An arginine on one helix of the target is the landmark of this binding site. In the starting design, residues from two loops of a nanobody gather around it, meeting its charged tip and lying against its long side chain. The target is 2,4-dihydroxyhept-2-ene-1,7-dioic acid aldolase from Paracoccus, and the sequence used may be just one domain of it. Every structure and every effect on binding described here is computed, not measured.

Target sequence: MRMTADFPTARAAALTGTMAKHFGHKIPVTHDDRLAVLTFEMGVARIEAQDASLHLTLEAADTESLERLRAVIESHLMRFAHREEPAPPAWTPPA

Starting nanobody: QVQLVESGGGLVQVGGSLRLSCVVSGSDFSDYDVGWYRQAPGKRREMVADINLLDKPIYAGSVKGRFTISRDNAKKTSYLQMNNVKPEDTGVYYCRLLDVNEYWGQGTQVTVSS

Here is the predicted structure of the unmutated complex.
């Protein structure tokens, strides 16, 4: 099951790195300047830095796991991007 | 290592109030979303309230306006204030933490009597 969102930000590459560093102490993470892949027990999150946004892709085995992954990713992005006062990501319905 | 201990449950009369506490040890509590769930006999465990790491709460429709979730990161504690309780609020109440993993307490019984 899959959800995606775009998250507007002036700090796309910096936020990608911050997410990768924060979770890299807890779970398997691969990342470069533009892409972080975070491997949770409940699913996989991809964070892709674009010029003025993050493209977020979440994959999990079921809707419950996908919603838990969405909650974790969203709450951390909102914390790290707090000074930009962002709106929450607009997630596509689970598919 | 991560441990959650709920307390404050017990018998309460319809229309009364009760305050539940969830004390957490063995974690960086401020990095978690915290939820309260309940399970009535013969039913599935259901979400009652959740408060994310930015202190933004959400509530199940059945408790909105009557229950208040809060957190105190310094005390590593979440609270569920239950006001105007109804018989339907009877059940075992569980605290849940969510980060990379999901952690649950052992629960505290709430019984609403007429």
């Amino acid at each position: 099951m899959r959800m995606t969102a775009d998250f507007p930000t002036a700090r796309a590459a910096a936020l990608t790195g911050t997410m990768a560093k924060h979770f890299g102490h807890k779970i398997p993470v691969t990342h470069d300047d533009r892409l972080a892949v975070l491997t949770f027990e409940m699913g996989v999150a991809r964070i892709e830095a674009q010029d003025a946004s993050l493209h977020l892709t979440l994959e999990a085995a079921d809707t419950e796991s996908l919603e838990r992954l969405r909650a974790v990713i969203e709450s951390h992005l909102m914390r790290f991007a707090h000074r930009e006062e962002p709106a929450p990501p607009a997630w596509t319905p689970p598919a | 290592q991560v441990q959650l201990v709920e307390s404050g449950g017990g018998l309460v009369q319809v229309g009364g109030s009760l305050r539940l506490s969830c004390v957490v040890s063995g974690s960086d509590f401020s990095d978690y979303d915290v939820g309260w769930y309940r399970q009535a006999p013969g039913k599935r465990r259901e979400m009652v309230a959740d408060i994310n790491l930015l202190d933004k709460p959400i509530y199940a429709g059945s408790v909105k306006g009557r229950f208040t979730i809060s957190r105190d990161n310094a005390k590593k504690t979440s609270y569920l204030q239950m006001n105007n309780v109804k018989p339907e609020d009877t059940g075992v109440y569980y605290c849940r933490l969510l980060d990379v993993n999901e952690y649950w307490g052992q629960g505290t019984q709430v019984t609403v009597s007429s």

Residues are numbered sequentially along each chain, not by an antibody numbering scheme. The arginine is the target's R79. From the binder's CDR1, S30 makes a backbone hydrogen bond to it, and D31 forms salt bridges with both it and the target's K26. From CDR2, L53 and L54 rest against the same stretch of helix. CDR3 covers the rest of the site, from the target's R68 and V72 across to F23, K26, I27 and F40.

Each trial makes one mutation in the binder and compares the result with the baseline, the best design up to that point.

## Trial 1: L54A

L54A scores below the baseline. In CDR2, the leucine lies against the target's M78 and R79, and with alanine in its place no reliable binding pose emerges. A single methyl group probably cannot reach the methionine or cover the hydrocarbon part of the arginine.

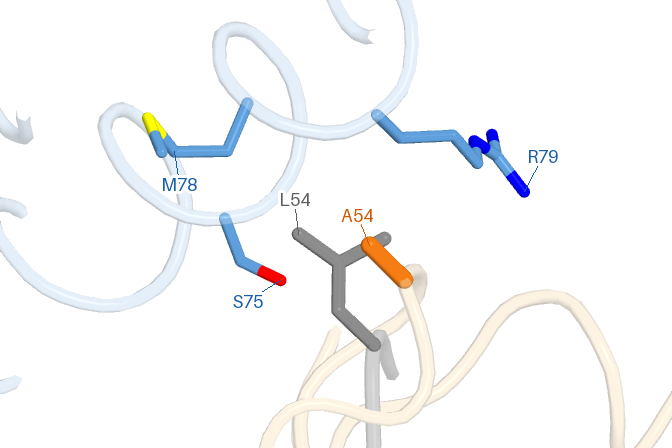
L54A near the target's S75, M78 and R79, with the old side chain gray, the new one orange and target residues blue. Only one of the repeated predictions is pictured each time, with dashes for its possible hydrogen bonds; some don't hold up in repeat predictions, and the text doesn't count them.

## Trial 2: L98N

Predicted binding is weaker with L98N. This CDR3 leucine sits against the target's R68 and V72, whereas the asparagine variant cannot be placed with confidence. Asparagine is close to leucine in size, but its amide needs hydrogen-bond partners that a valine surface does not offer, which may explain the loss.

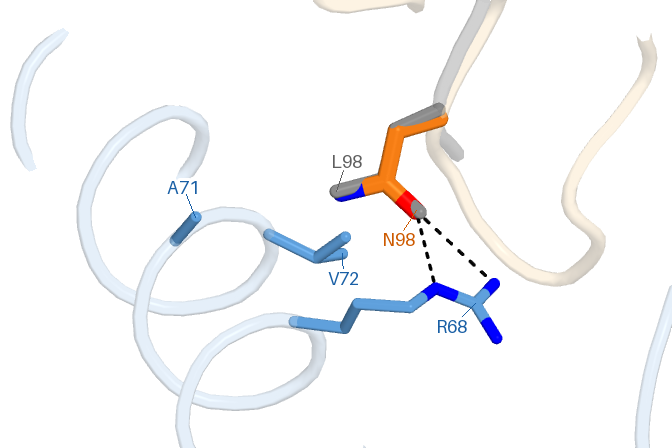
L98N beside the target's R68, A71 and V72.

## Trial 3: V100P

V100P gives a predicted loss. The CDR3 valine nestles among the target's F23, K26, I27 and F40, a largely nonpolar patch, and the proline variant has no dependable pose. Proline is also small and nonpolar, but its ring restricts the backbone and removes an amide hydrogen, so the loop may no longer fit the patch.

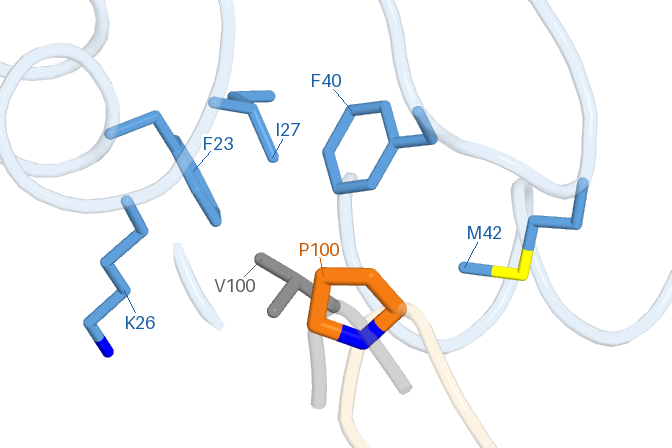
V100P laid onto the earlier design's pose, with the target's F23, K26, I27, F40 and M42.

## Trial 4: V100S

With V100S, the design scores below the baseline, and its position on the target becomes uncertain. Serine replaces the valine's branched hydrocarbon with a smaller, polar group. That seems a poor match for the target's F23, I27 and F40, which would be left less well covered.

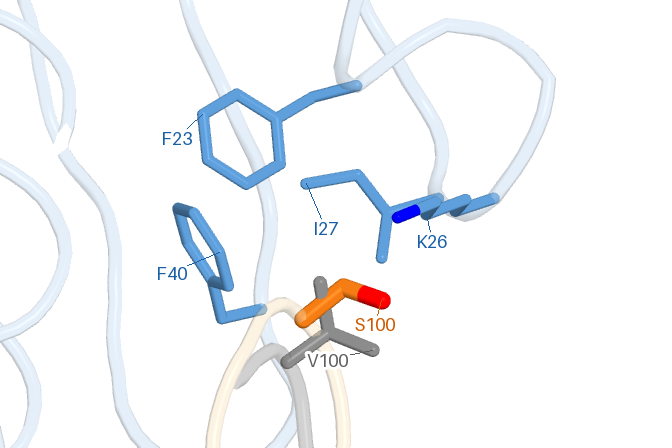
V100S among the target's F23, K26, I27 and F40.

## Trial 5: L98Q

The mutation L98Q weakens predicted binding. No trustworthy arrangement replaces the leucine's packing against the target's R68 and V72. Glutamine reaches farther than asparagine but ends in the same amide, so extra length apparently does not make up for the leucine's compact, nonpolar tip.

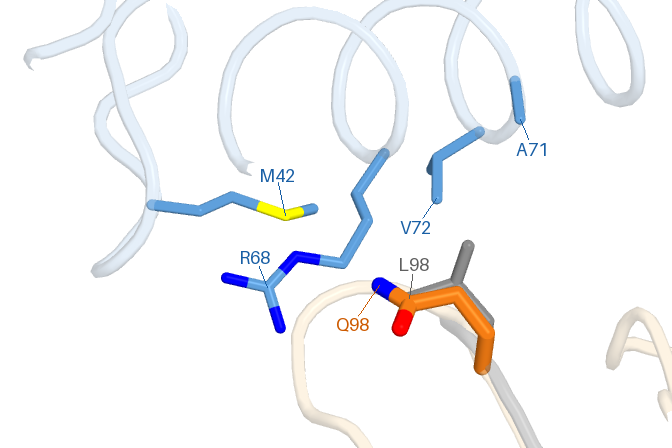
L98Q laid onto the earlier design's pose, with the target's M42, R68, A71 and V72.

## Trial 6: D99M

D99M ranks as a predicted loss. The CDR3 aspartate forms a salt bridge with the target's K26, and the methionine variant finds no convincing pose. The mutation removes a charge and lengthens the side chain at once, so this trial alone cannot say which change matters.

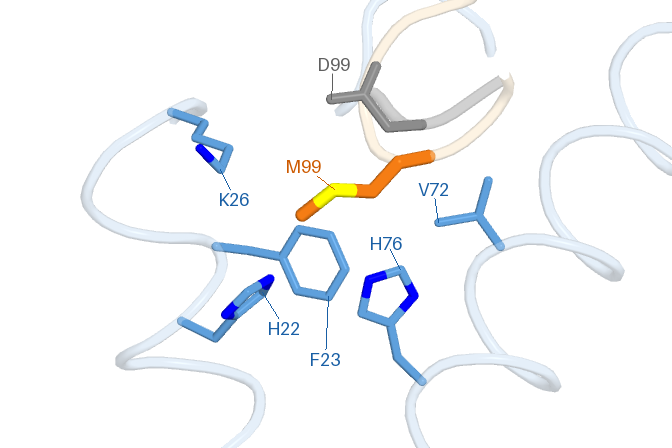
D99M near the target's H22, F23, K26, V72 and H76.

## Trial 7: S30E

S30E scores below the baseline. The CDR1 serine hydrogen-bonds to the target's R79 through the backbone, and the glutamate variant is not placed reliably. An acid near an arginine looks attractive, but a backbone bond gains nothing directly from a new side chain. The contacts do not explain the loss.

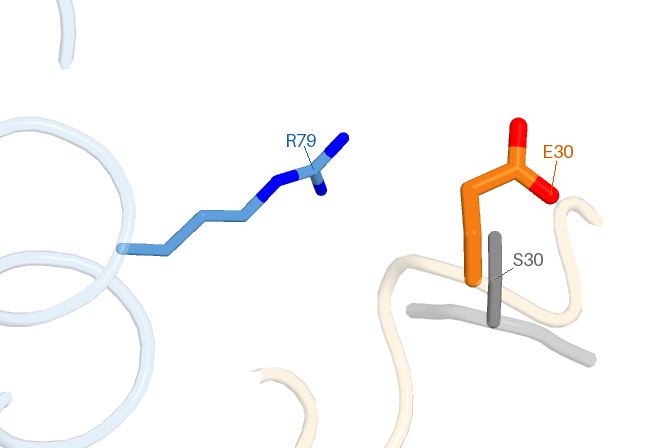
S30E next to the target's R79.

## Trial 8: D99L

Predicted binding is much weaker with D99L. Like methionine, leucine cannot keep the aspartate's salt bridge to the target's K26, and the modelled complex is again uncertain. Both replacements are bulkier than aspartate. If room is limited here, the branched, less flexible leucine may be the harder one to accommodate.

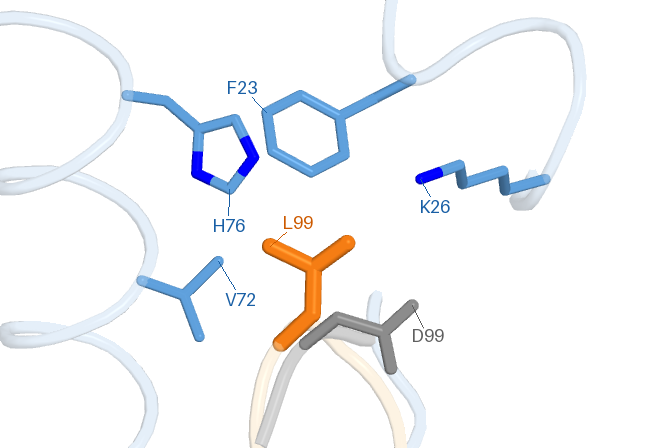
D99L laid onto the earlier design's pose, with the target's F23, K26, V72 and H76.

## Trial 9: L53F

L53F produces a predicted loss. In CDR2, the leucine fits against the target's S75, H76 and R79, while the phenylalanine variant has no well-defined pose. Both side chains are hydrophobic, which suggests a problem of shape: a broad, rigid ring may not settle against the helix as leucine does.

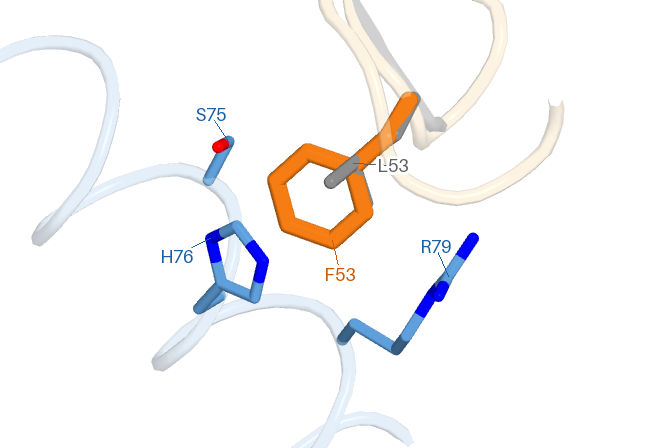
L53F laid onto the earlier design's pose, with the target's S75, H76 and R79.

## Trial 10: D99G

D99G scores above the baseline. The salt bridge to the target's K26 disappears, and the glycine only grazes the target's M42 and V72, so new contacts hardly account for the gain.

Methionine and leucine give up the same salt bridge and fare worse, so bulk or backbone freedom probably matters more here than charge. Glycine may relieve crowding or let CDR3 bend more comfortably. D99G is carried forward into the new baseline.

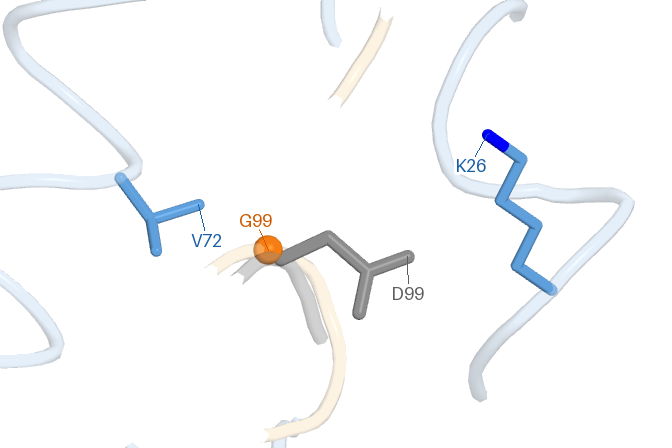
D99G near the target's K26 and V72.

## Trial 11: L98F

L98F brings a large predicted loss against the D99G baseline. The leucine's contact with the target's R68 and V72 gives way to an unreliable pose. Phenylalanine keeps the position nonpolar, so hydrophobicity alone appears insufficient, and the flat ring may fit this part of the helix poorly.

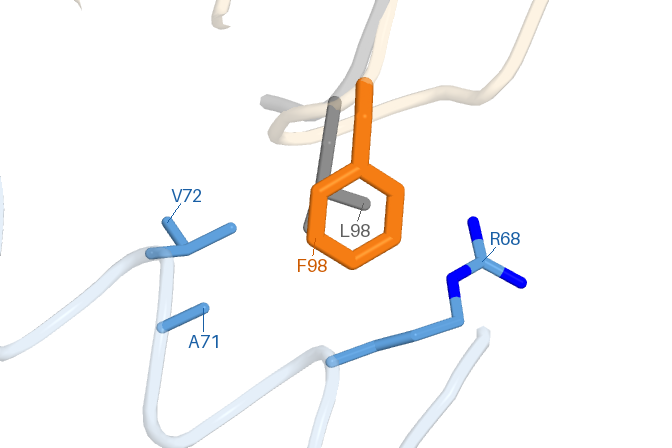
L98F beside the target's R68, A71 and V72.

## Trial 12: L53F

Made this time alongside G99, L53F scores far below the baseline. Once more, the leucine's fit against the target's S75, H76 and R79 has no dependable counterpart in the variant. The same direction of change in two backgrounds supports the inference that the ring itself is ill suited to this spot.

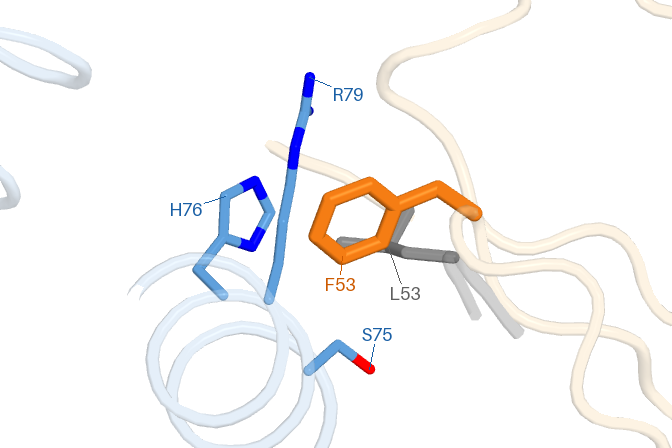
L53F with the target's S75, H76 and R79.

## Trial 13: L98E

With L98E, predicted binding is far weaker, and the variant cannot be docked convincingly. Glutamate could in principle pair with the target's R68, but the binder's E102 already does so. The mutation also puts a charge where leucine covers the target's V72, and shielding that charge from water is likely to be costly.

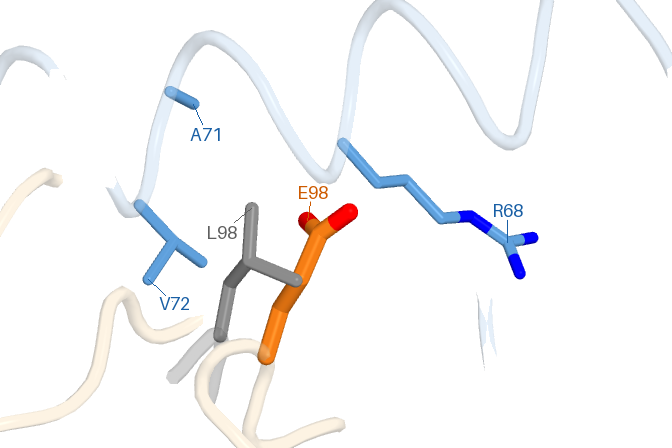
L98E beside the target's R68, A71 and V72.

## Trial 14: V100L

V100L falls far below the baseline. Leucine is only one carbon larger than the valine that sits among the target's F23, K26, I27 and F40, yet the pose becomes doubtful. Taken with proline and serine, this suggests that the position depends on valine's short, branched shape as well as its nonpolar character.

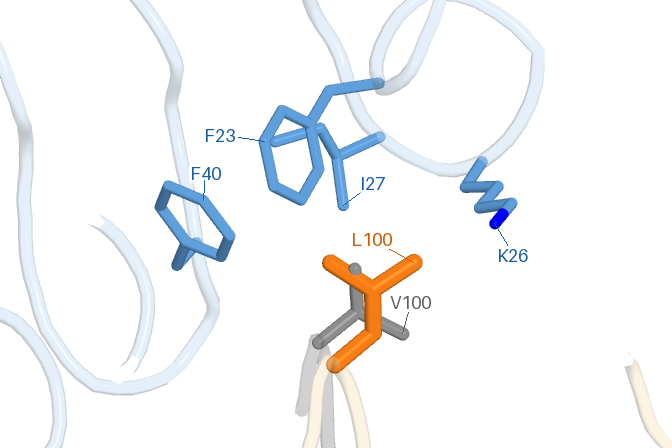
V100L among the target's F23, K26, I27 and F40.

## Trial 15: L98I

A large predicted loss follows from L98I. Isoleucine has the same atoms as leucine, but the variant shows no secure pose to match the leucine's packing on the target's R68 and V72. Moving the branch next to the backbone may crowd the loop or shift the side chain's tip away from the helix.

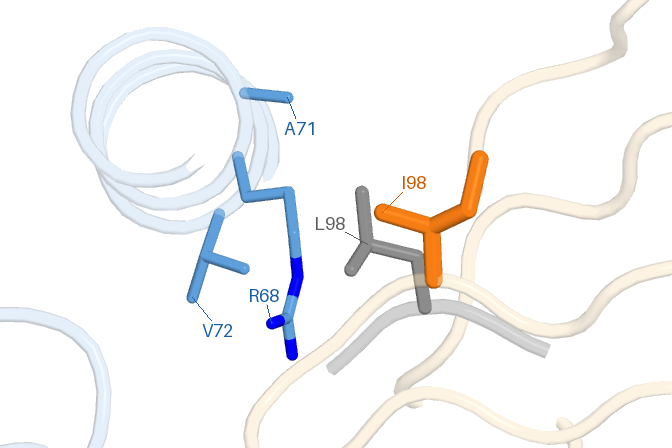
L98I beside the target's R68, A71 and V72.

## Trial 16: L98W

L98W scores below the baseline. This variant does keep a defined pose, with tryptophan against the target's R68 and A71 where leucine meets R68 and V72.

The effects spread across the interface. The binder's D28 now touches the target's K26, and its D31 gains a hydrogen bond to the target's H22 and contact with H76. Meanwhile, the binder's D33 loses a hydrogen bond to the target's S75, L53 leaves the target's H76, and V100 leaves the target's F23. The large ring seems to shift the whole nanobody, and the new contacts apparently do not repay those lost.

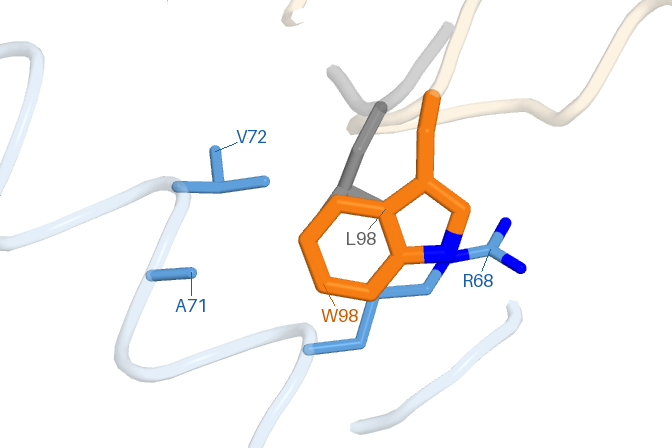
L98W beside the target's R68, A71 and V72.

## Trial 17: N101Y

Predicted binding is stronger with N101Y. In CDR3, the asparagine only brushes the target's E41, whereas tyrosine lies against it. The ring plausibly supplies a broad surface for the glutamate's side chain, while its hydroxyl suits polar surroundings.

The binder's neighboring V100 loses touch with the target's I27 and F40, so the gain does not require keeping all of that valine's original contacts. N101Y joins D99G in the baseline.

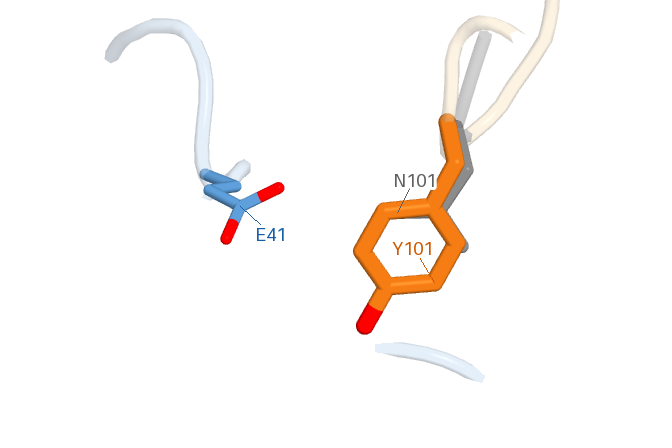
N101Y next to the target's E41.

## Trial 18: D33I

D33I gives a large predicted gain. The CDR1 aspartate hydrogen-bonds to the target's S75, and isoleucine replaces that bond with packing against the target's A71 and S75. The binder's L53 also gains a backbone hydrogen bond to that serine.

These small target residues probably leave room for a branched hydrocarbon, which avoids the cost of partly burying a charge while the serine still finds a polar partner. D33I is carried forward.

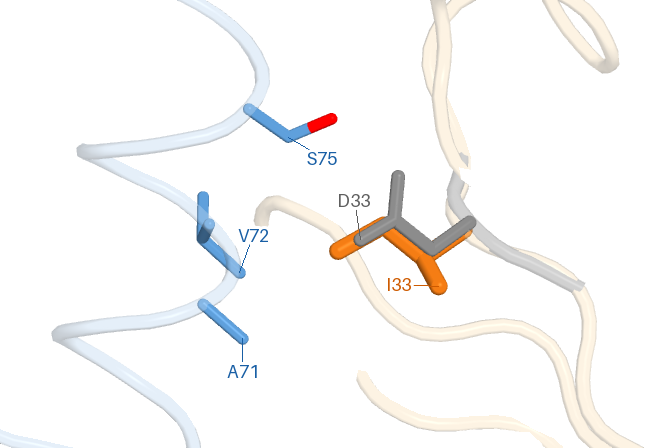
D33I near the target's A71, V72 and S75.

## What the target favors

The best design overall combines D33I, D99G and N101Y. It scores far above the starting nanobody, and its interface is predicted with confidence.

Final nanobody: QVQLVESGGGLVQVGGSLRLSCVVSGSDFSDYIVGWYRQAPGKRREMVADINLLDKPIYAGSVKGRFTISRDNAKKTSYLQMNNVKPEDTGVYYCRLLGVYEYWGQGTQVTVSS

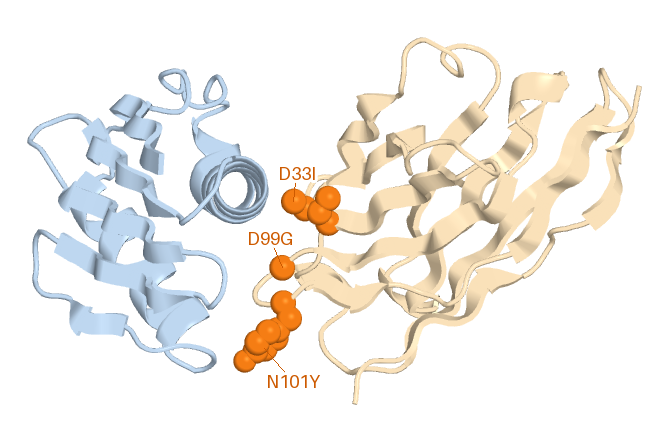
The whole final complex, with the target pale blue, the binder pale orange and the side chains that differ from the start as orange spheres.

The predictions favor closely fitting nonpolar side chains along the target's helix. The binder's I33 covers A71 and S75, its L53 meets S75, H76 and R79, its L54 rests on M78 and R79, and its L98 lies against R68 and V72. Away from that helix, they favor valine at binder position 100, against the target's F23 and K26, and tyrosine at 101, against the target's E41. Position 99 does best with glycine.

Polar contacts complete the modelled interface. The binder's D31 pairs with the target's K26 and R79, and its E102 with the target's R68, although neither acid is tested by mutation. Backbone hydrogen bonds link the binder's S30, D31 and L53 to the target's R79, H76 and S75, respectively.

The predictions argue against shrinking binder position 54 to alanine, putting phenylalanine at 53, adding bulk at 99 or placing glutamate at 30. At 98 and 100, every replacement tried scores lower, even close chemical relatives. The predicted preference at those positions is for the particular shapes of leucine and valine, and polar groups, rings and altered branching are best avoided.